Varying an antibody Fv against ribosomal protein uL29

The binder covers a largely acidic patch of the large ribosomal subunit protein uL29, where a helix near the N-terminus exposes several carboxylates beside a small hydrophobic spot and an arginine.

Target sequence: MAVGISPGELRELTDEELIERLRESKEELFNLRFQMATGQLNNNRRLRTVRHEIARVYTVLRERELGLASGPGGANGEES

Starting Fv: VH: QVQLQQSAAELARPGASVKMSCKASGYTFTEYAIHWVKQRPGQGLEWIGYIFLLIGSIEYNQNFKDKTTLTADKSSSTAYMQLNSLTSEDSAVYYCARRDLRVYAYYWGQGTLVTVSA VL: DIVLTQSPASLAVSLGQRATISCRASESVTNSRYNYLNWFQQTPGQPPKLLIYGASNLASGVPARFSGSGSGTDFSLNIHPMEEDDTAMYFCQQLGIRRETFGGGTKLEIK

Structure prediction before any mutation:
Amino acid sequence: MAVGISPGELRELTDEELIERLRESKEELFNLRFQMATGQLNNNRRLRTVRHEIARVYTVLRERELGLASGPGGANGEES
Amino acid sequence: QVQLQQSAAELARPGASVKMSCKASGYTFTEYAIHWVKQRPGQGLEWIGYIFLLIGSIEYNQNFKDKTTLTADKSSSTAYMQLNSLTSEDSAVYYCARRDLRVYAYYWGQGTLVTVSA
Amino acid sequence: DIVLTQSPASLAVSLGQRATISCRASESVTNSRYNYLNWFQQTPGQPPKLLIYGASNLASGVPARFSGSGSGTDFSLNIHPMEEDDTAMYFCQQLGIRRETFGGGTKLEIK
């Protein structure tokens, strides 16, 4: 995977899609680290790509948290 | 195996409140949203909202925002929905549901019937 | 909120023939990657069952005689050939980022 999903594309996903993507990416990261520790992995490009995807998902989730807090009373009735 | 077990049917008077439960098993409760859906007899489905503990999110359909309160107890893996100020329009079956986007599946509770006496 | 209008409200189809159910959204439910439109089947006394996700993808265990199509605001569910077990209510559902709606439903019967 040479190219990850963009932050703009991630912003079009539902909360559940973002969390599922995050879970899958964290699981893959764990497996890649295990493969590195056992000498099975020769190529760190996938590791870096997975790290970038995780960071982008967190960025989108953070943006939604801030957007919810800045709304005119929010759907949940909470302020940040 | 994912299961959602809902509480027993409720009979209530107008103006009262009821609180129903949805007990989850077979998965990590906090990692998935619990959705609530209303269905009046012989009618369609209405999405009420969801609670998603992992991200601390509770979302409501605007039509239910003043009618319902969604809560959850992590220690018992149980989601709750409270209906307030009951009227005959609240007589319905209420479902809880969880979905899994890896396998594109929905897991439904068996439904809780609420009957508001006329 | 996005309004989903299903048509027809009721449909009778002979065994072996094609049933077609329409769902129209008041706004696009499609982005560059996905159609946020599902189809459900519901028999009396049962919770809904997912048939189609993403407008056109068959859910697990759903027979190939079910198919879905469409994008943007216009979607269809097709059943061919119609079988006795297909007598049910059918609902479309849209998945917004933080809000969801269902269509009003279509009752499908054997003619």
């Amino acid at each position: 995977m040479a190219v990850g999903i963009s932050p703009g594309e991630l912003r079009e996903l539902t909360d559940e899609e973002l969390i599922e993507r995050l879970r899958e990416s964290k699981e893959e990261l764990f497996n890649l680290r295990f493969q590195m520790a056992t000498g099975q992995l020769n190529n760190n490009r996938r590791l870096r790509t997975v790290r970038h995807e995780i960071a982008r998902v967190y960025t989108v989730l953070r943006e939604r948290e801030l957007g919810l807090a800045s709304g005119p009373g929010g759907a949940n009735g909470e302020e940040s | 195996q994912v299961q959602l077990q809902q509480s027993a049917a409720e009979l209530a008077r107008p103006g009262a409140s009821v609180k129903m439960s949805c007990k989850a098993s077979g998965y990590t409760f906090t990692e998935y949203a619990i959705h609530w859906v209303k269905q009046r007899p012989g009618q369609g489905l209405e999405w009420i909202g969801y609670i998603f503990l992992l991200i601390g999110s509770i979302e409501y359909n605007q039509n239910f925002k003043d009618k319902t309160t969604l809560t959850a107890d992590k220690s018992s893996s149980t989601a709750y929905m409270q209906l307030n100020s009951l009227t005959s329009e609240d007589s319905a079956v209420y479902y809880c549901a969880r979905r899994d986007l890896r396998v594109y599946a929905y897991y439904w509770g068996q439904g809780t019937l609420v009957t508001v006496s006329a | 909120d996005i309004v989903l209008t299903q048509s027809p409200a009721s449909l009778a189809v002979s065994l072996g023939q094609r049933a077609t159910i329409s769902c129209r959204a008041s706004e696009s439910v499609t982005n560059s990657r996905y159609n946020y439109l599902n189809w459900f089947q519901q028999t009396p006394g049962q919770p809904p069952k997912l048939l189609i996700y993403g407008a056109s993808n068959l859910a697990s265990g759903v027979p190939a005689r079910f198919s879905g199509s469409g994008s943007g605001t216009d979607f269809s569910l097709n059943i061919h050939p119609m079988e006795e077990d297909d007598t049910a209510m059918y609902f479309c559902q849209q998945l917004g980022i933080r809000r969801e709606t269902f269509g009003g439903g279509t009752k499908l019967e054997i003619k």

Numbering runs sequentially along each chain. Binder residues carry a VH or VL label, and unlabelled residues belong to the target. All structures and changes in binding described here are computed, not measured.

At the start, VH Ala33, His35, Arg99 and Leu101 surround the target's Glu16. VH Tyr50 hydrogen-bonds to Asp15, VH Phe52, Leu54 and Ile55 cover Ile19, and VH Glu31 and Tyr32 hold Arg23. VL Arg33 pairs with Glu9, and VL Tyr36 hydrogen-bonds to Glu17. This design is the current lead until a variant displaces it.

VL I97F/R98Y, in CDR-L3, underperforms badly in silico. VL Ile97 only brushes the stretch from Arg11 to Thr14 and Arg64, and VL Arg98 has no steady partner, yet with two aromatics here the Fv cannot be placed reliably. The original contacts do not explain this.

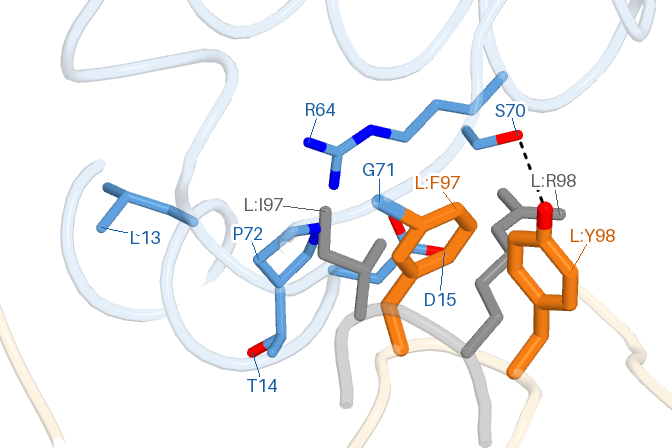
VL I97F/R98Y near Thr14, Asp15, Arg64 and Pro72, with old side chains gray, new ones orange and target residues blue. Dashes in these pictures mark polar contacts in a single prediction; the text counts only contacts that most of the models share.

With VH S57V and VL N31E/R33G/R98L, predicted affinity is much lower, and the pose is uncertain. Glycine gives up VL Arg33's salt bridge to Glu9 and its packing on Ile5, while VL Glu31 brings an acid to a position near Glu12. Either could be costly.

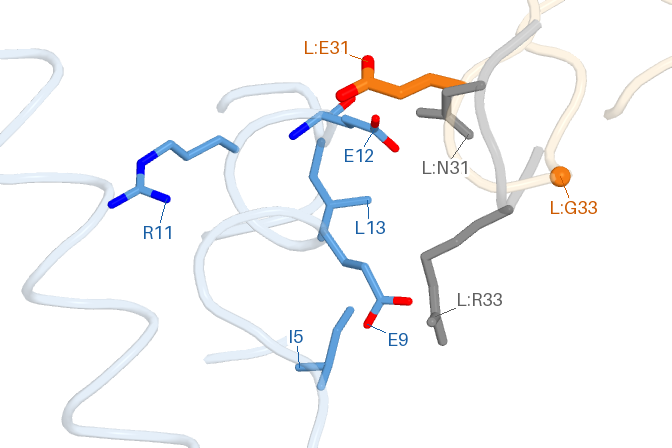
VL R33G/N31E laid onto the earlier pose, near Ile5, Glu9 and Glu12.

VH Y32K/A33R/L101M with VL S32Q is predicted to destabilize the complex. The three original VH residues pack against Arg23, Glu16 and Glu17. No dependable pose emerges, but lysine beside Arg23 may be repelled, and arginine may not fit where alanine meets Glu16.

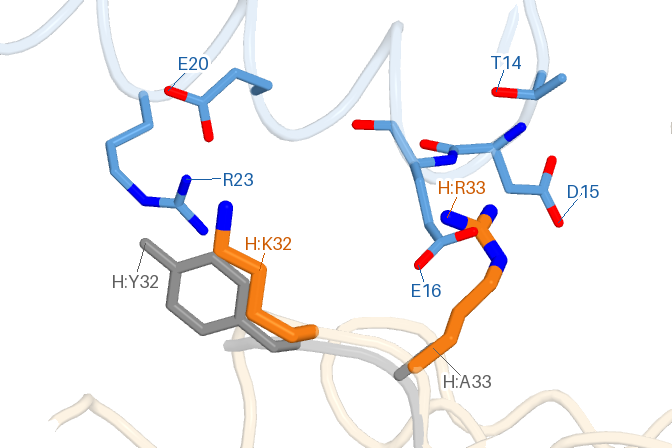
VH A33R/Y32K laid onto the earlier pose, near Glu16 and Arg23.

VH S57K/E59K leaves predicted affinity about the same. VH Lys57 merely grazes Asp15 and Glu65, while VH Lys59 reaches Gly77 and Glu78 in the target's C-terminal tail. The Fv shifts, gaining packing on Asp15, Leu22 and Arg23 but loosening VH Ala33 from Glu16 and VH Phe52 from Asp15 and Glu16. The gains and losses seem to cancel.

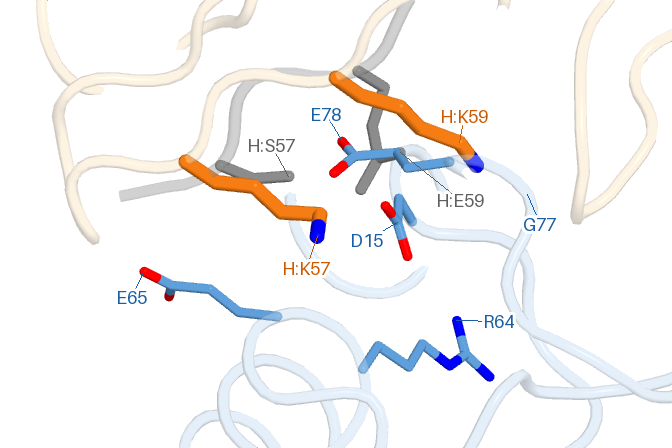
VH E59K/S57K near Asp15, Gly77 and Glu78, with the old binder laid onto the new pose.

The predicted effect of VL S32G/G96N is strongly negative. The original residues only skim Glu9 and Thr14, so lost contacts hardly account for the uncertain pose. Removing one glycine and adding another might alter the loop conformations.

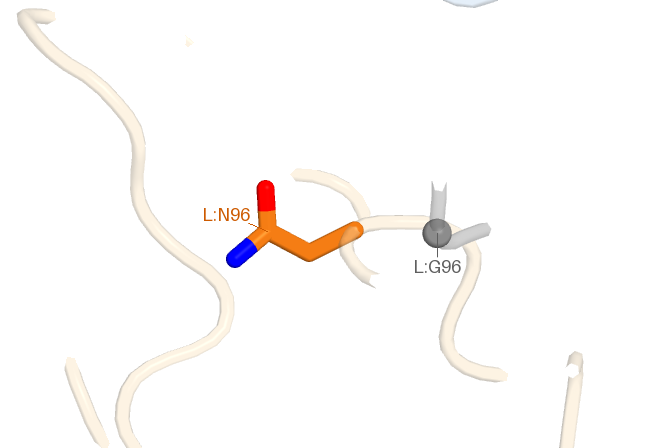
VL G96N laid onto the earlier pose, with no target residue close enough to draw.

For VH Y50H/L101Y with VL S32A/E100K, the modelled interaction gets much weaker, with no trustworthy pose. Reversing the charge of VL Glu100 near Glu16 looks reasonable, but the variant also replaces the tyrosine bonded to Asp15 and puts a large ring where VH Leu101 fits against Glu16 and Glu17.

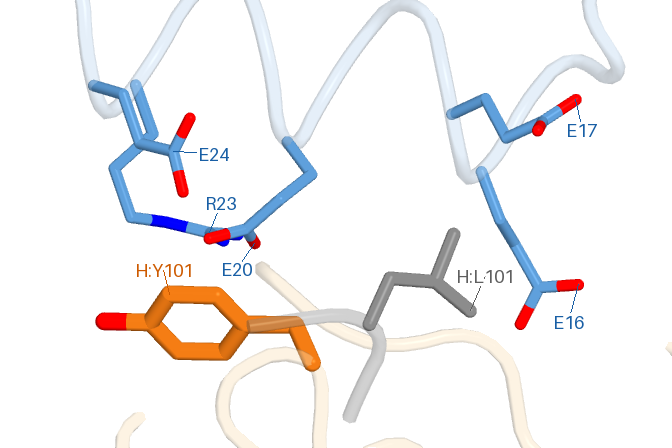
VH L101Y laid onto the earlier pose, near Glu16, Glu17 and Glu20.

VH F52I with VL S32G underperforms in silico and leaves the placement unresolved. The ring of VH Phe52 spans Asp15, Glu16 and Ile19, which a smaller, branched side chain may not manage. The VL glycine could also contribute.

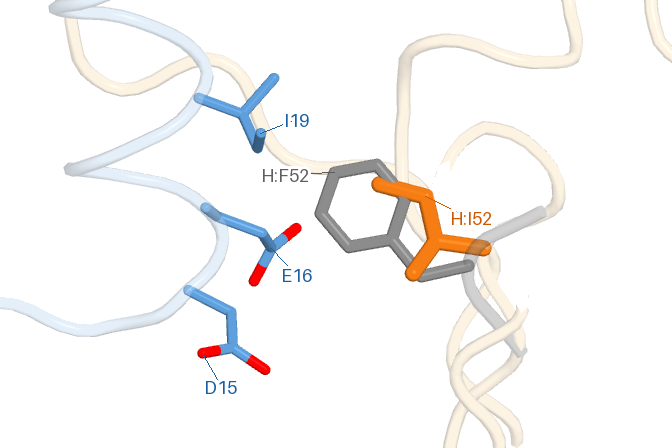
VH F52I laid onto the earlier pose, near Asp15, Glu16 and Ile19.

VH S57K with VL E100F is predicted to stabilize the complex and becomes the current lead. Where serine barely reached Asp15, VH Lys57 now packs against it and forms a salt bridge. VL Phe100 makes little contact but removes a negative charge beside Glu16, and VH Arg102 gains a salt bridge to Glu27. Both mutations suit an acidic surface, though their shares cannot be separated.

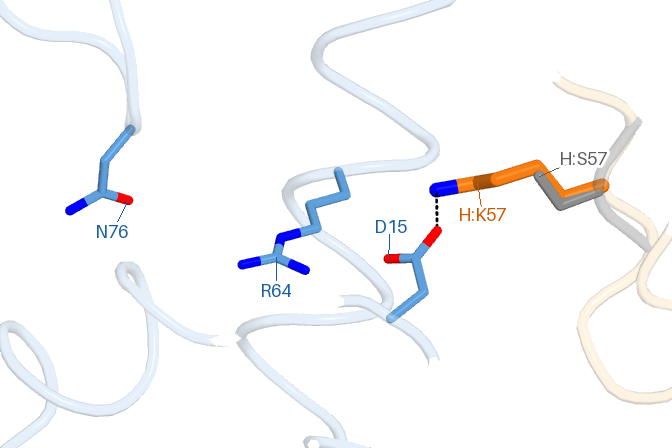
VH S57K near Asp15, Arg64 and Asn76.

VH F52D/I55V/R102L with VL S32G gives far lower predicted affinity and no reliable pose. It trims the hydrophobic cover over Ile19, places an acid near Asp15 and Glu16, and removes VH Arg102's salt bridges to Glu20 and Glu27. The hydrogen bond from VL Ser32's side chain to Glu12 is presumably lost too.

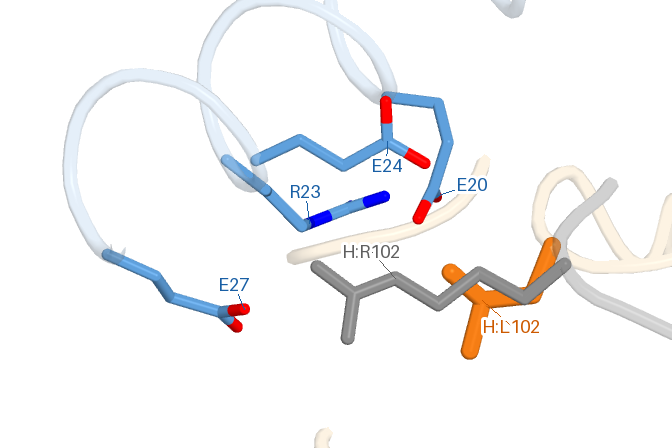
VH R102L laid onto the earlier pose, near Glu20 and Glu27.

VL R98Y/R99P makes little difference in silico and is not kept. VL Arg98's hydrogen bond to the Arg64 backbone gives way to glancing tyrosine contacts with Thr14, Asp15 and Pro72, and VL position 99 has no steady partner either way. New packing by VL Ile97 on Gly73 and VL Phe100 on Thr14 may offset the loss.

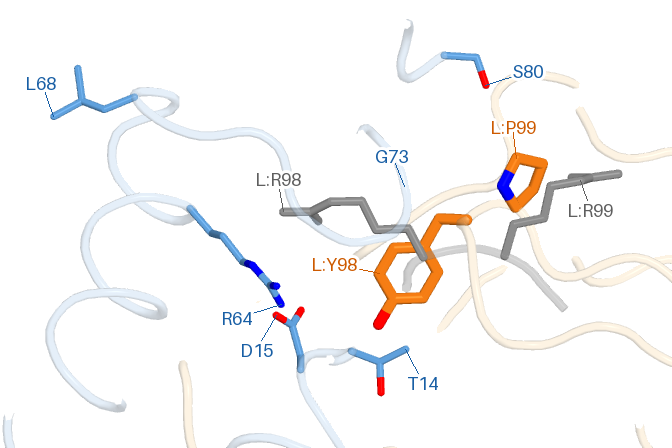
VL R98Y/R99P near Thr14, Asp15, Arg64 and Gly73.

With VH E59K and VL I97F/R98Y/R99P, the modelled interaction gets stronger, and this becomes the current lead. The pose shifts, and VL Phe97 packs on Pro72 where isoleucine lay against Glu12. VL Tyr98 now sits against Thr14 and Pro72, hydrogen-bonds to the Asp15 backbone, and pairs main chain to main chain with Pro72. VL Phe100 settles on Thr14, VL Asn31 leaves Glu12, and VH Lys59 just brushes the tail. Rings stack well on proline, but the same two aromatics fare poorly in the starting design, so their value appears to depend on the surrounding residues.

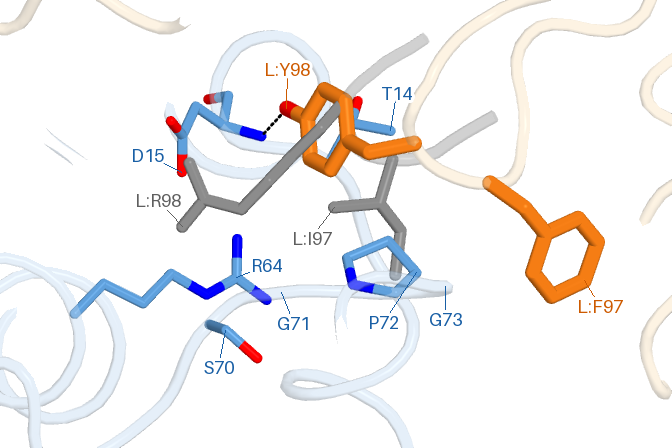
VL R98Y/I97F near Thr14, Asp15, Pro72 and Gly73.

The predicted effect of VH V103I with VL T30S is neutral. Both mutations are conservative, and neither position touches the target steadily before or after. The current lead stands.

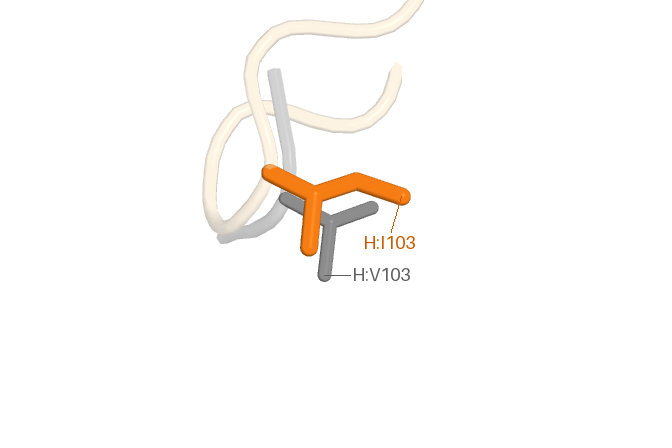
VH V103I, with no target residue close enough to draw.

VH E31R/A33H is predicted to destabilize the complex severely, and no convincing pose is found. The salt bridge from VH Glu31 to Arg23 would become a meeting of two positive charges, and histidine may crowd Glu16. Even on an acidic target, the local partner seems to decide which charge fits.

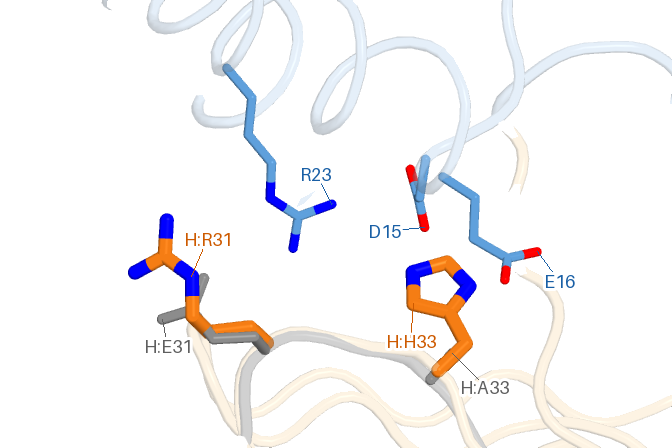
VH E31R/A33H laid onto the earlier pose, near Glu16 and Arg23.

VH G56N/K59R with VL T30S/L95D outperforms the current lead in silico and replaces it. Unlike the loosely engaged lysine, VH Arg59 forms a salt bridge to Asp15 and a hydrogen bond to the Ser70 backbone, despite lying near Arg64. VH Lys57 gives up Asp15, and VH Leu101 loses packing on Glu20. The other new residues make slight contact or none, so the guanidinium, which can serve two partners, is a plausible but unproven source of the gain.

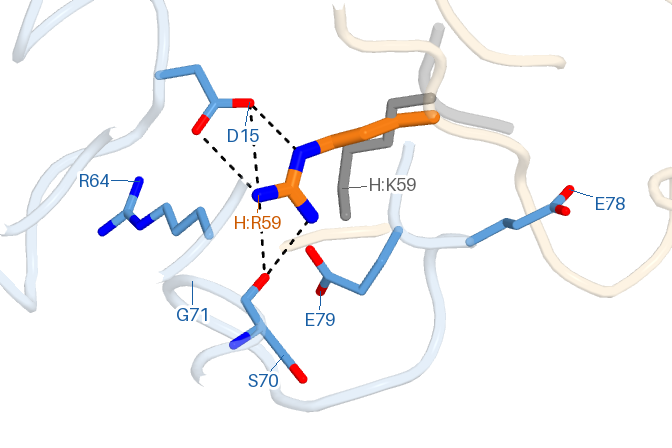
VH K59R near Asp15, Arg64 and Ser70.

Predicted affinity falls sharply for VH A33V/L101H with VL Y36I/Y98F, and the pose is undetermined. The VL mutations remove the hydroxyls that probably bond to Glu17 and the Asp15 backbone, while both VH mutations reshape the packing around Glu16. No single cause can be picked out.

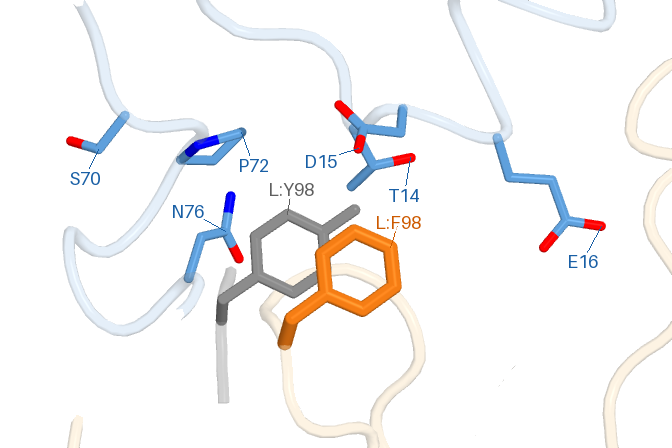
VL Y98F near Thr14, Asp15 and Pro72.

VH Y32R/R99I with VL S32P/Y98F has a strongly negative predicted effect. It removes VH Arg99's salt bridge to Glu16, sets an arginine beside Arg23, constrains CDR-L1 with a proline and again drops the VL Tyr98 hydroxyl. Without a reliable pose, these remain only candidate causes.

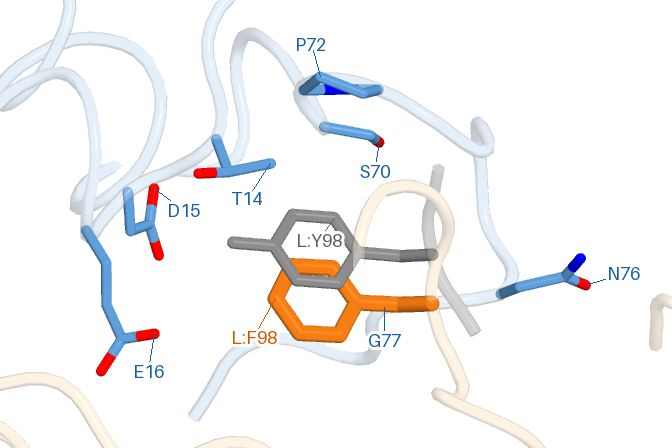
VL Y98F near Thr14, Asp15, Pro72 and Asn76.

The modelled interaction gets weaker with VH E31D/Y32F/R59E and VL Y98L. The shorter VH Asp31 keeps the backbone hydrogen bond with Arg23 but loses the salt bridge, while VH Phe32 still packs there. VH Glu59 finds no steady partner, and VL Leu98 retains only the main-chain bond to Pro72. VH Lys57 returns to Asp15, apparently without making up for these losses or for the packing that VH Tyr50 and Phe52 lose there.

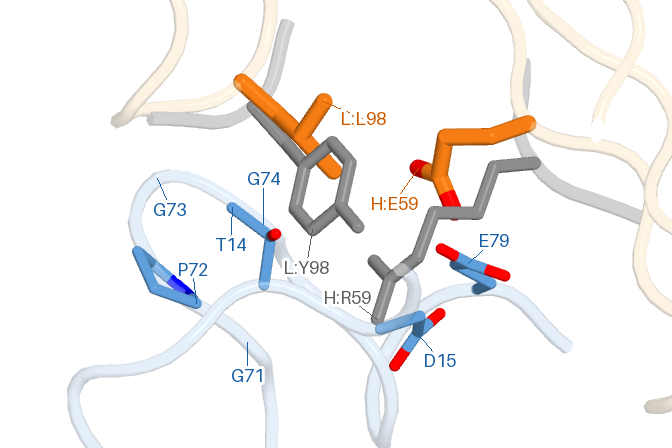
VL Y98L and VH R59E near Thr14, Asp15 and Pro72.

VH Y32L/R59Y/L101I with VL F97L underperforms by a wide margin in silico. VH Ile101 and VL Leu97 preserve their predecessors' packing, and VH Tyr59 turns to Asn76 and Glu78, leaving Asp15 to VH Lys57. VH Leu32, however, lets go of Arg23, and the salt bridges from VH Glu31 to Arg23 and from VH Arg102 to Glu20 and Glu27 disappear. Losing hold of this end of the helix is a likely explanation.

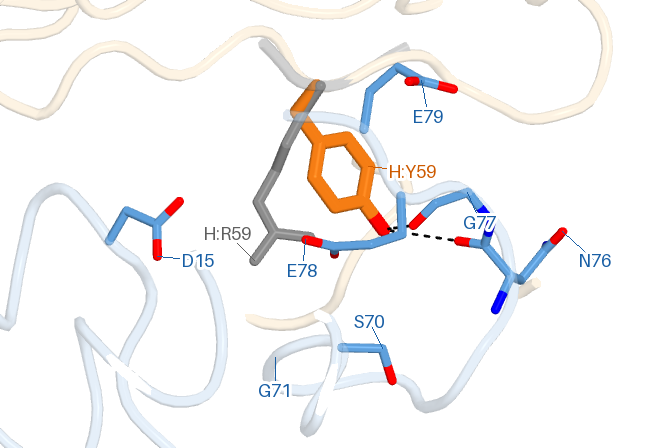
VH R59Y near Asp15, Asn76 and Glu78.

The best design overall carries VH G56N/S57K/E59R and VL T30S/L95D/I97F/R98Y/R99P/E100F. Its predicted affinity is far higher than that of the starting Fv, and its interface is modelled with confidence.

Final Fv: VH: QVQLQQSAAELARPGASVKMSCKASGYTFTEYAIHWVKQRPGQGLEWIGYIFLLINKIRYNQNFKDKTTLTADKSSSTAYMQLNSLTSEDSAVYYCARRDLRVYAYYWGQGTLVTVSA VL: DIVLTQSPASLAVSLGQRATISCRASESVSNSRYNYLNWFQQTPGQPPKLLIYGASNLASGVPARFSGSGSGTDFSLNIHPMEEDDTAMYFCQQDGFYPFTFGGGTKLEIK

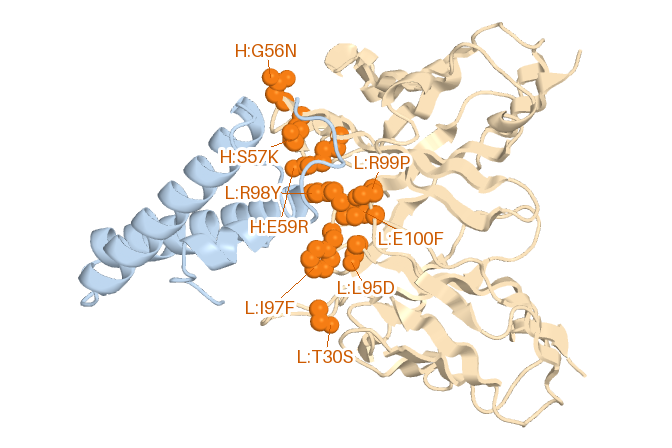
The whole final complex, with the target pale blue, the binder pale orange and side chains that differ from the start as orange spheres.

The predictions favor a binder that meets each of this helix's charges locally. That means arginines at VH 59, 99 and 102 for Asp15, Glu16 and the Glu20/Glu27 pair, and at VL 33 for Glu9, with hydrogen bonds from VH Tyr50, VH His35 and VL Tyr36. VH Lys57 can serve either Asp15 or the Arg64 backbone. Arg23 calls for a glutamate at VH 31 and an aromatic at VH 32. Ile19 wants the hydrophobic cover of VH Phe52, Leu54 and Ile55, while Glu16 appears to suit a small residue at VH 33 and an aliphatic one at VH 101. In the right context, aromatics at VL 97, 98 and 100, with tyrosine at 98, extend the interface onto Thr14 and Pro72.

The predictions disfavor positive charge beside Arg23, acids facing Asp15 or Glu16, bulk at VH 33, and smaller side chains over Ile19. Because these mutations all come in groups, each preference is an inference from combinations.